# Substitutions in a minibinder against Holliday junction resolvase

A tryptophan on a helix of Holliday junction resolvase marks the site examined here, a largely nonpolar surface extending onto neighbouring strands. A 63-residue minibinder was varied against this target. All structures were generated by modelling, and all effects on binding were predicted from them rather than measured.

Target sequence: MSNKKIGNDFESEFCEILSKNGFWVHNLAQNQTGQPADVIAVRDGGSFLIDCKVCSTGRFQLKRIEENQQLAMQHWLDMGNDEAWFALKVNDEILMIPYRRLLYAKERQSILNIDEIYERGVLLEDWVDNDY

Starting binder: MSEEEEQRHVNEFTEIGLDMYRNSGLSAENVVKIIVAILKSMGLSDKAIQKFIDEHLEIAAKM

Predicted starting complex, target first:
């Protein structure tokens, strides 16, 4: 199965989970070029720009945060929107990590290992139960 | 980006913005902040972005 198909399946799965948890959600990953992120989500007056990454090896290479994604998330924040996030699929779990926390790591290291993902991330089931 | 491609994006995001306005509970102003951030990052011109803003606010005011 190609990495693109694996990523598209995760984006769809992620959107379905958010929708079941009361989010308005839109999957941007249908478009071809210029995509700033994969998902726009809204719940209870909060707005979320989210990029989805599959981490099949249990490690996340921080170079996978591309320049266009960084610019998009910076524009998002500059417009006065709420936090931007990355959703990392690790094992059979989904970890939500704030964009700024990943950007900070990218400046200092090449890879986020599995322990760091779990330390810095919030499990999706906890994330949807909290007021983020 | 061609004018035709820009117009397709404006049309697409007008539909997305109205769906968001109808169904998310956000104010029209907050919908604009969300979608304009997206359109800027996609490289749309200021003119096309202003066209989106004007159309969204006009339609939302009538809803």
């Amino acid at each position: 199965m190609s990495n693109k198909k694996i990523g598209n399946d995760f984006e769809s799965e992620f959107c379905e989970i958010l929708s079941k948890n009361g989010f308005w959600v839109h999957n941007l990953a249908q478009n071809q070029t210029g995509q700033p992120a994969d998902v726009i989500a809204v719940r209870d007056g909060g707005s979320f720009l989210i990029d989805c990454k599959v981490c099949s090896t249990g490690r996340f290479q921080l170079k996978r945060i591309e320049e266009n994604q960084q610019l998009a998330m910076q524009h998002w924040l500059d417009m006065g929107n709420d936090e931007a996030w990355f959703a990392l699929k690790v094992n059979d779990e989904i970890l939500m990590i704030p964009y700024r926390r990943l950007l900070y790591a990218k400046e200092r290291q090449s890879i986020l290992n599995i322990d760091e993902i779990y330390e810095r991330g919030v499990l999706l089931e906890d994330w949807v139960d909290n007021d983020y | 980006m061609s004018e035709e491609e820009e117009q397709r994006h404006v049309n697409e995001f007008t539909e997305i913005g109205l769906d968001m306005y109808r169904n998310s509970g956000l104010s029209a102003e907050n919908v604009v902040k969300i979608i304009v951030a997206i359109l800027k990052s996609m490289g749309l011109s200021d003119k096309a972005i202003q066209k989106f803003i004007d159309e969204h606010l006009e339609i939302a005011a009538k809803m």

Residues below belong to the binder unless assigned to the target.

## 1. I34L

Ile34, in the second helix, rested against target Ser47 and Trp76. With I34L, binding was expected to decrease relative to the starting design. Leucine kept both contacts and reached target Asn81, so its differently branched shape may have fitted poorly despite the added contact.

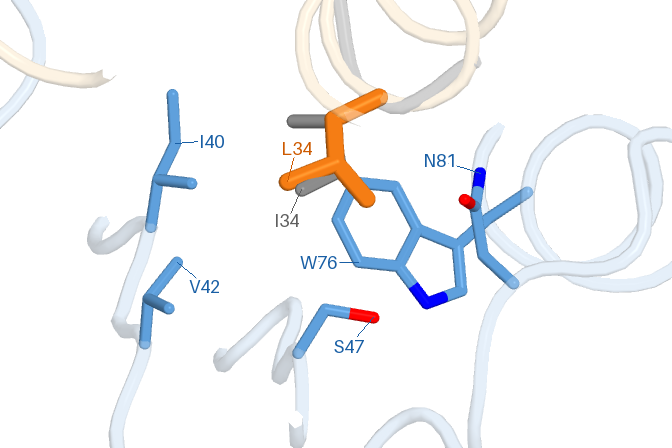
I34L is shown with the old side chain gray, the new one orange, and target residues, including Ser47, Trp76 and Asn81, blue. Dashes in these pictures mark polar contacts in a single prediction; some don't hold up in repeat predictions, and the text doesn't count them.

## 2. A37G

Ala37, in the second helix, lay against target Trp76 and Met79. In the A37G mutant, predicted recognition of the target was poorer than in the running best. Glycine only grazed target His75 and Met79. Removing the methyl group probably cost both nonpolar packing and helix stability.

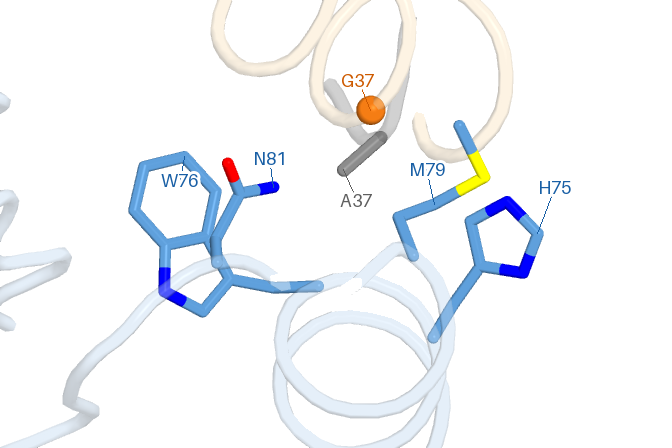
A37G is shown with target His75, Trp76 and Met79.

## 3. I34A

I34A shortened the isoleucine that touched target Ser47 and Trp76. For binding, it was predicted to be beneficial, and the mutant became the running best. Alanine retained only the tryptophan contact. Given the leucine result, a small side chain may have let the helix settle more comfortably.

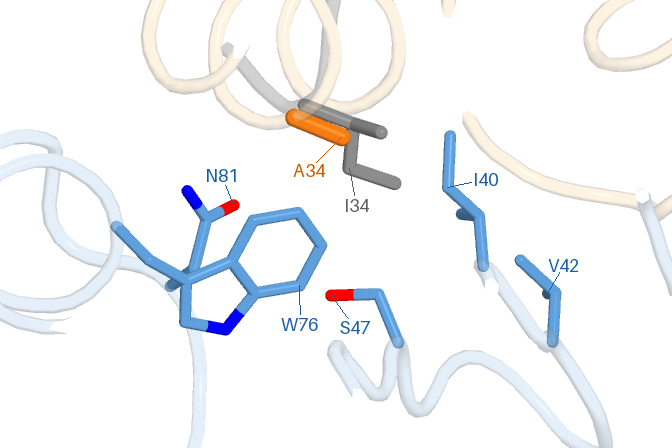
I34A is shown with target Ser47, Trp76 and Asn81.

## 4. F13Y

Phe13, in the first helix, contacted target Leu28 and Gln32. Introducing F13Y gave no appreciable shift in predicted binding, and it was not kept. Tyrosine held target Leu28 and exchanged the other contact for a hydrogen bond to target Gln35, apparently an even trade.

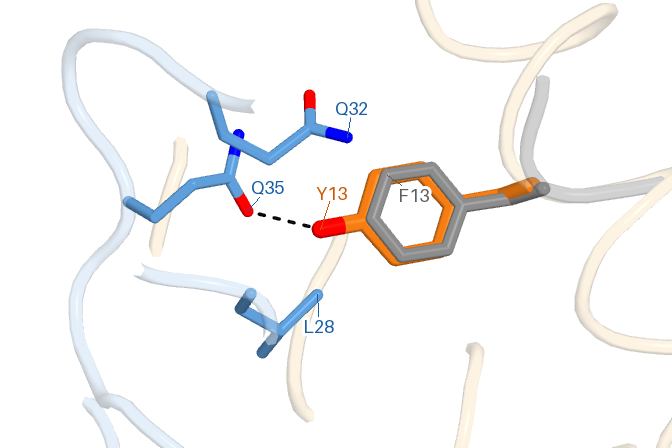
F13Y is shown with target Leu28, Gln32 and Gln35.

## 5. E12Q

Glu12, in the first helix, formed a hydrogen bond with target Gln32. With E12Q, binding was expected to stay level with the running best, which was retained. Glutamine merely brushed target Asn31, suggesting that neither the charge nor the bond had contributed much.

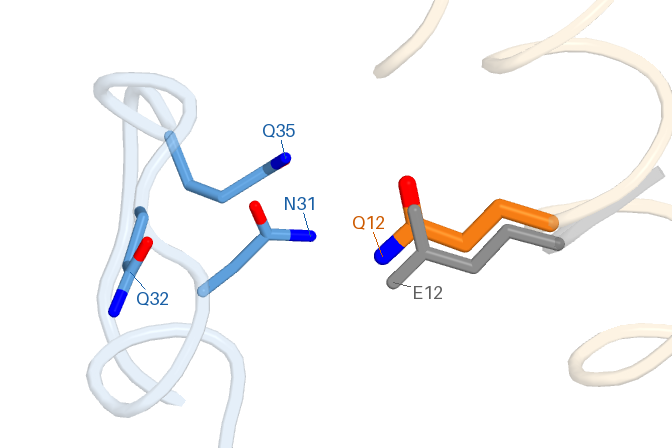
E12Q is shown with target Asn31, Gln32 and Gln35.

## 6. M63Q

The C-terminal Met63 had no lasting contact with the target. In the M63Q mutant, modelled recognition roughly equalled that of the running best, so methionine stayed. Glutamine also lay outside the interface, and the loss of a contact between Ile38 and target Ile40 carried no evident cost.

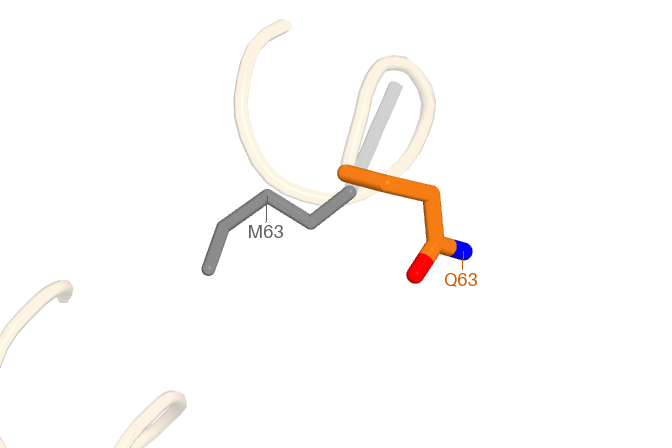
M63Q is shown with no target residue near enough to draw.

## 7. E12D+D19N+K40R

Before these substitutions, Glu12 bonded to target Gln32, first-helix Asp19 both touched and hydrogen-bonded to target Trp24, and second-helix Lys40 lay along target His75. For binding, E12D+D19N+K40R was predicted to be strongly detrimental, and it was discarded.

Asp12 made no stable contact, Asn19 touched the tryptophan without bonding, and Arg40 only skimmed target His75 and Met79. Contacts around the loop after the first helix also shifted. Losing the bond to the tryptophan may have mattered, but no substitution was isolated.

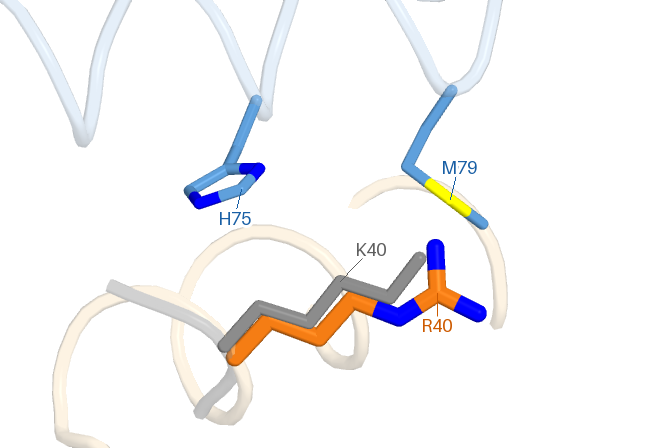
K40R is shown with target His75 and Met79.

## 8. M42I

Met42, in the second helix, leaned on target Pro36. Introducing M42I left computed binding essentially unchanged, and it was not adopted. Isoleucine scarcely reached target Gln35 and Pro36, while Ile38 parted from target Ile40. Packing at position 42 therefore seemed to add little.

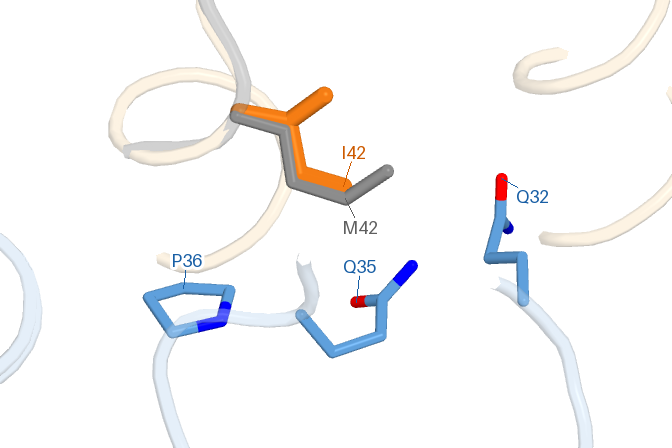
M42I is shown with target Gln35 and Pro36.

## 9. M42L

M42L replaced the same methionine beside target Pro36. Binding was expected to remain about level, leaving the running best in place. Leucine made only glancing contact with target Gly34 and Pro36, again suggesting a tolerant position.

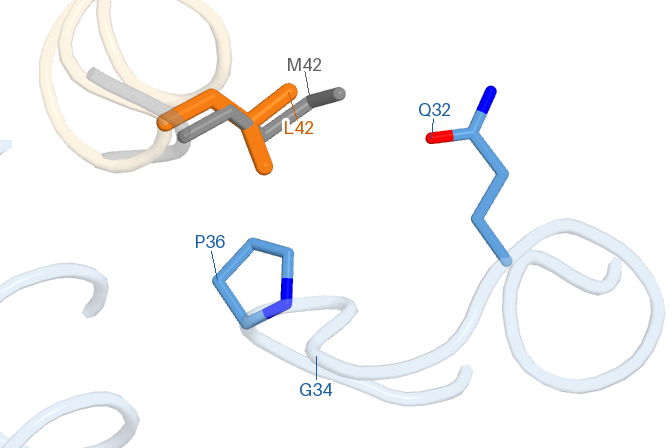
M42L is shown with target Gly34 and Pro36.

## 10. D19E+S24L+K33H

Asp19 bonded to target Trp24, loop residue Ser24 touched target Trp24 and Val42, and second-helix Lys33 bonded through its backbone to target Asn81. In the D19E+S24L+K33H mutant, predicted recognition was far poorer than in the running best, which stood.

Leu24 and His33 preserved the earlier contacts, His33 added packing and a hydrogen bond with target Met79, and Met20 reached target Val42. Glu19, longer than aspartate by one carbon, still touched the tryptophan but lost the hydrogen bond. That loss was a plausible cause, although the other substitutions could not be excluded.

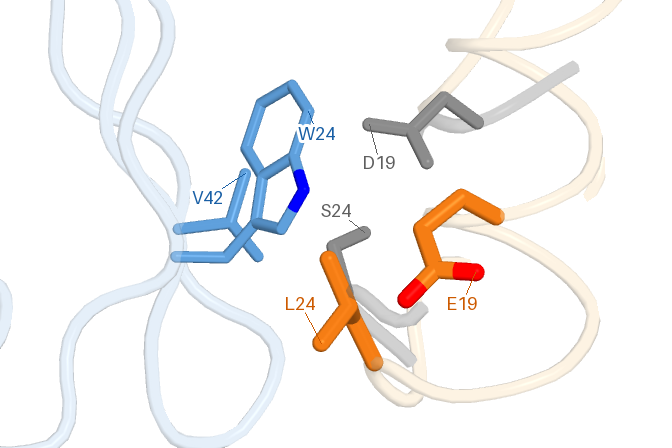
S24L and D19E are shown with target Trp24 and Val42.

## 11. L26Q

Leu26, in the loop, sat against target Val42 and Gly45. For binding, L26Q was predicted to be neutral, and it was not carried forward. Glutamine kept both contacts and hydrogen-bonded to target Ser47 and the backbone of target Gly45. Elsewhere, Met20 gained target Val42 and Ile38 lost target Ile40. The new bonds perhaps only repaid the cost of stripping water from the amide.

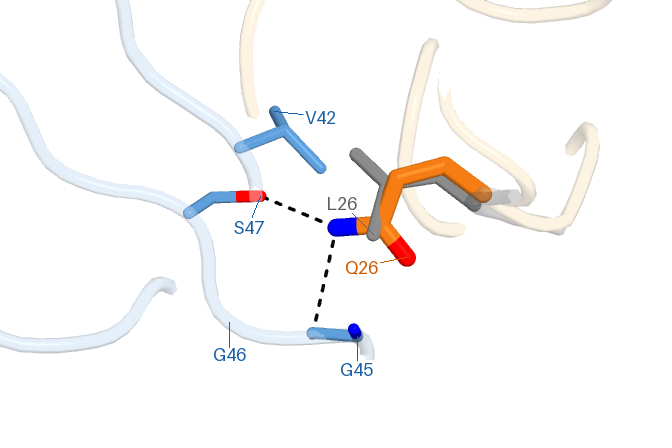
L26Q is shown with target Val42, Gly45 and Ser47.

## 12. S41R

Ser41, in the second helix, nestled against target Pro36 and Ala72. Introducing S41R produced a steep decline in predicted binding, and it was rejected. Arginine touched the same residues, so the contacts offered no explanation. A long, charged side chain was probably hard to accommodate on this nonpolar patch.

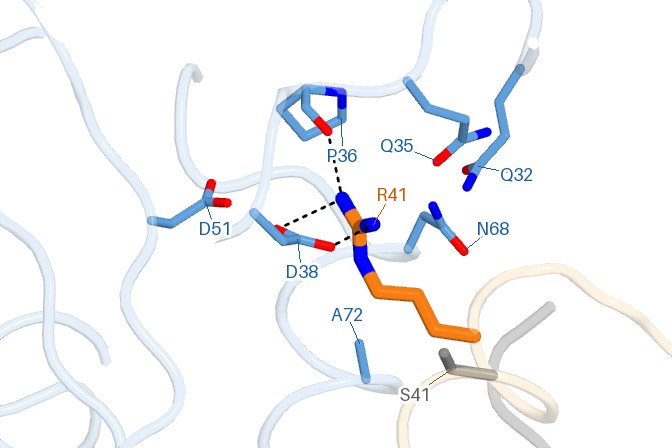
S41R is shown with target Pro36, Asn68 and Ala72.

## 13. F13S+M20K+S41M

Phe13 contacted target Leu28 and Gln32, first-helix Met20 met target Trp24 and Ile40, and Ser41 touched target Pro36 and Ala72. With F13S+M20K+S41M, binding was expected to fall far below that of the running best, which was kept. The mutant could not be placed reliably on the target. Removing an aromatic ring, putting charge on a nonpolar surface and enlarging residue 41 could each have contributed.

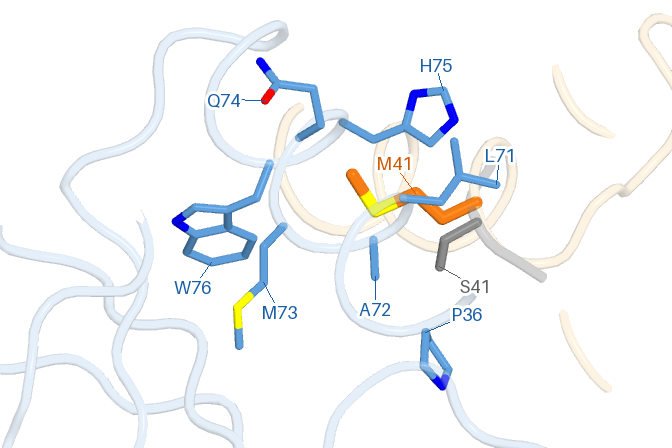
S41M is shown laid onto the earlier design's pose, with target Pro36, Ala72 and Trp76.

## 14. A34P+K40L+S41A

Along the second helix, Ala34 touched target Trp76, Lys40 target His75, and Ser41 target Pro36 and Ala72. In the A34P+K40L+S41A mutant, modelled recognition was poorer, and the running best was unchanged. All three positions kept their partners, but Asp19 lost its packing against target Trp24, as did Ala37 against target Met79. Proline, which lacks a backbone amide hydrogen, may have distorted the helix, though it was not tested alone.

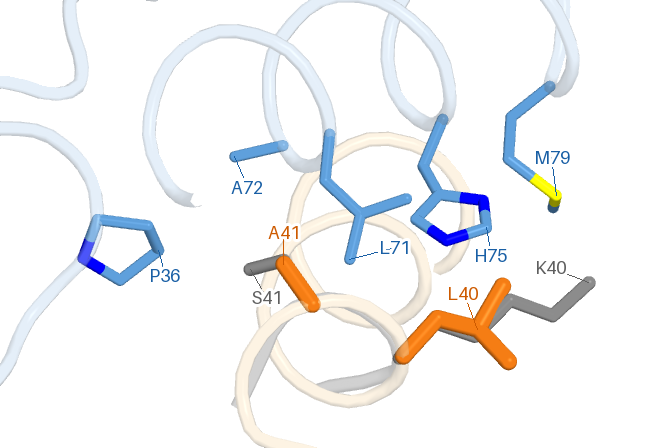
S41A and K40L are shown with target Pro36, Ala72 and His75.

## 15. D19E+I38A+K40R

Asp19 bonded to target Trp24, second-helix Ile38 pressed against target Ile40 and Leu49, and Lys40 touched target His75. For binding, D19E+I38A+K40R was predicted to be highly detrimental, and it was dropped. Arg40 held its contact, but Glu19 lacked the hydrogen bond and Ala38 only grazed target Pro36. The missing bond and a gap in the hydrophobic packing were both likely contributors.

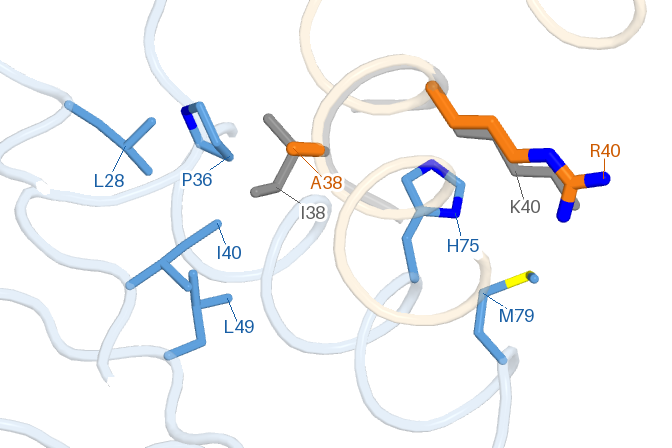
I38A and K40R are shown with target Pro36, Ile40, Leu49 and His75.

## 16. I16V+K40M+S41A

Ile16, in the first helix, lay on target His26, while Lys40 met target His75 and Ser41 met target Pro36 and Ala72. Introducing I16V+K40M+S41A improved predicted binding, and this mutant became the running best.

Each new residue kept its predecessor's partners, and Ile38 gained contact with target Trp76. Methionine and alanine both suit helices and are less polar than the residues they replaced, which may have improved the fit. The gain could not be assigned to any one of the three substitutions.

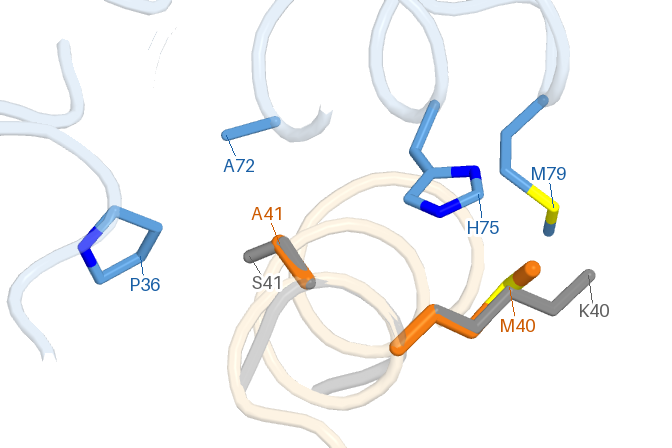
S41A and K40M are shown with target Pro36, Ala72 and His75.

## 17. A41Y

The newly placed Ala41 rested on target Pro36 and Ala72. With A41Y, binding was expected to decrease relative to the running best, so alanine stayed. Tyrosine additionally reached target Gly34, Gln35 and Asn68, hydrogen-bonding to the last. However, Ala37 lost target His75, Ile38 lost target Leu49, and Met42 lost target Pro36. The ring seemingly made its contacts by displacing the surrounding helix.

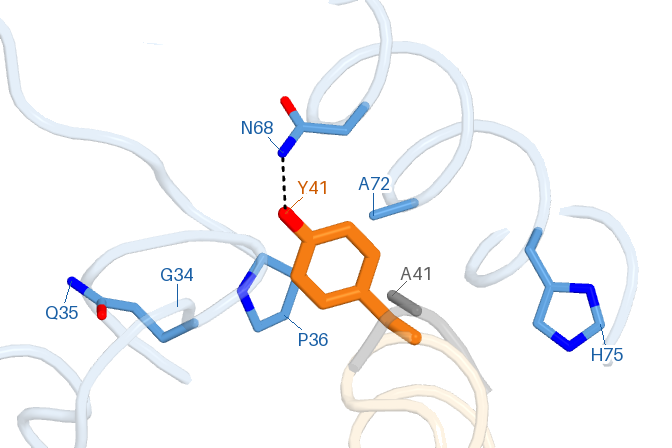
A41Y is shown with target Pro36, Asn68 and Ala72.

## 18. E12I

In the running best, Glu12 only brushed target Asn31. In the E12I mutant, predicted recognition was about equal, and the substitution was not kept. Isoleucine found no steady partner, consistent with a peripheral position. New contacts of Lys33 with target Met79 and Met42 with target Gln35 brought no evident benefit.

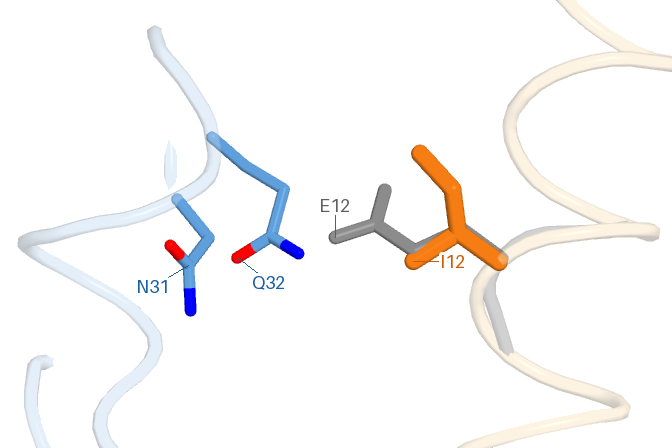
E12I is shown with target Asn31 and Gln32.

## The final design and the preferences of the site

The best design overall was mutant 16, which carried I16V+I34A+K40M+S41A relative to the start. It was predicted to bind far better than the starting design, and its interface was modelled with confidence.

Final binder: MSEEEEQRHVNEFTEVGLDMYRNSGLSAENVVKAIVAILMAMGLSDKAIQKFIDEHLEIAAKM

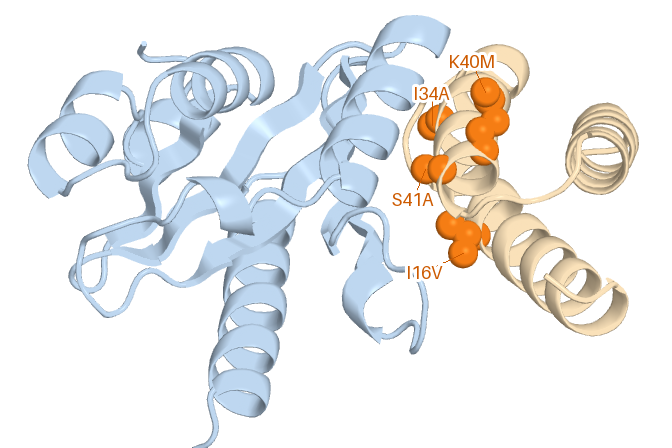
The final complex is shown with the target pale blue, the binder pale orange, and the side chains of I16V+I34A+K40M+S41A as orange spheres.

The predictions favored a second helix that presented small side chains to the target's helix: alanine at positions 34 and 37 against target Trp76, and a small residue at 41 against target Pro36 and Ala72. Larger nonpolar residues flanked these in the best design, with Ile38 on target Ile40, Leu49 and Trp76, Val36 on target Met79, and Met40 on target His75. The backbone at positions 33 and 34 bonded to target Asn81.

Along the target's strands, Phe13 and Val16 covered target Leu28 and His26, while Asp19, Met20 and Ser24 surrounded target Trp24. Asp19 and Ile38 appeared worth preserving, although both were replaced only in combinations. Positions 12, 26, 42 and 63 tolerated the single substitutions tried, and position 13 accepted tyrosine. The predictions disfavored leucine at 34, glycine at 37, bulky residues at 41 and, less certainly, proline at 34. Overall, they favored a close fit of the second helix over additional contacts from larger side chains.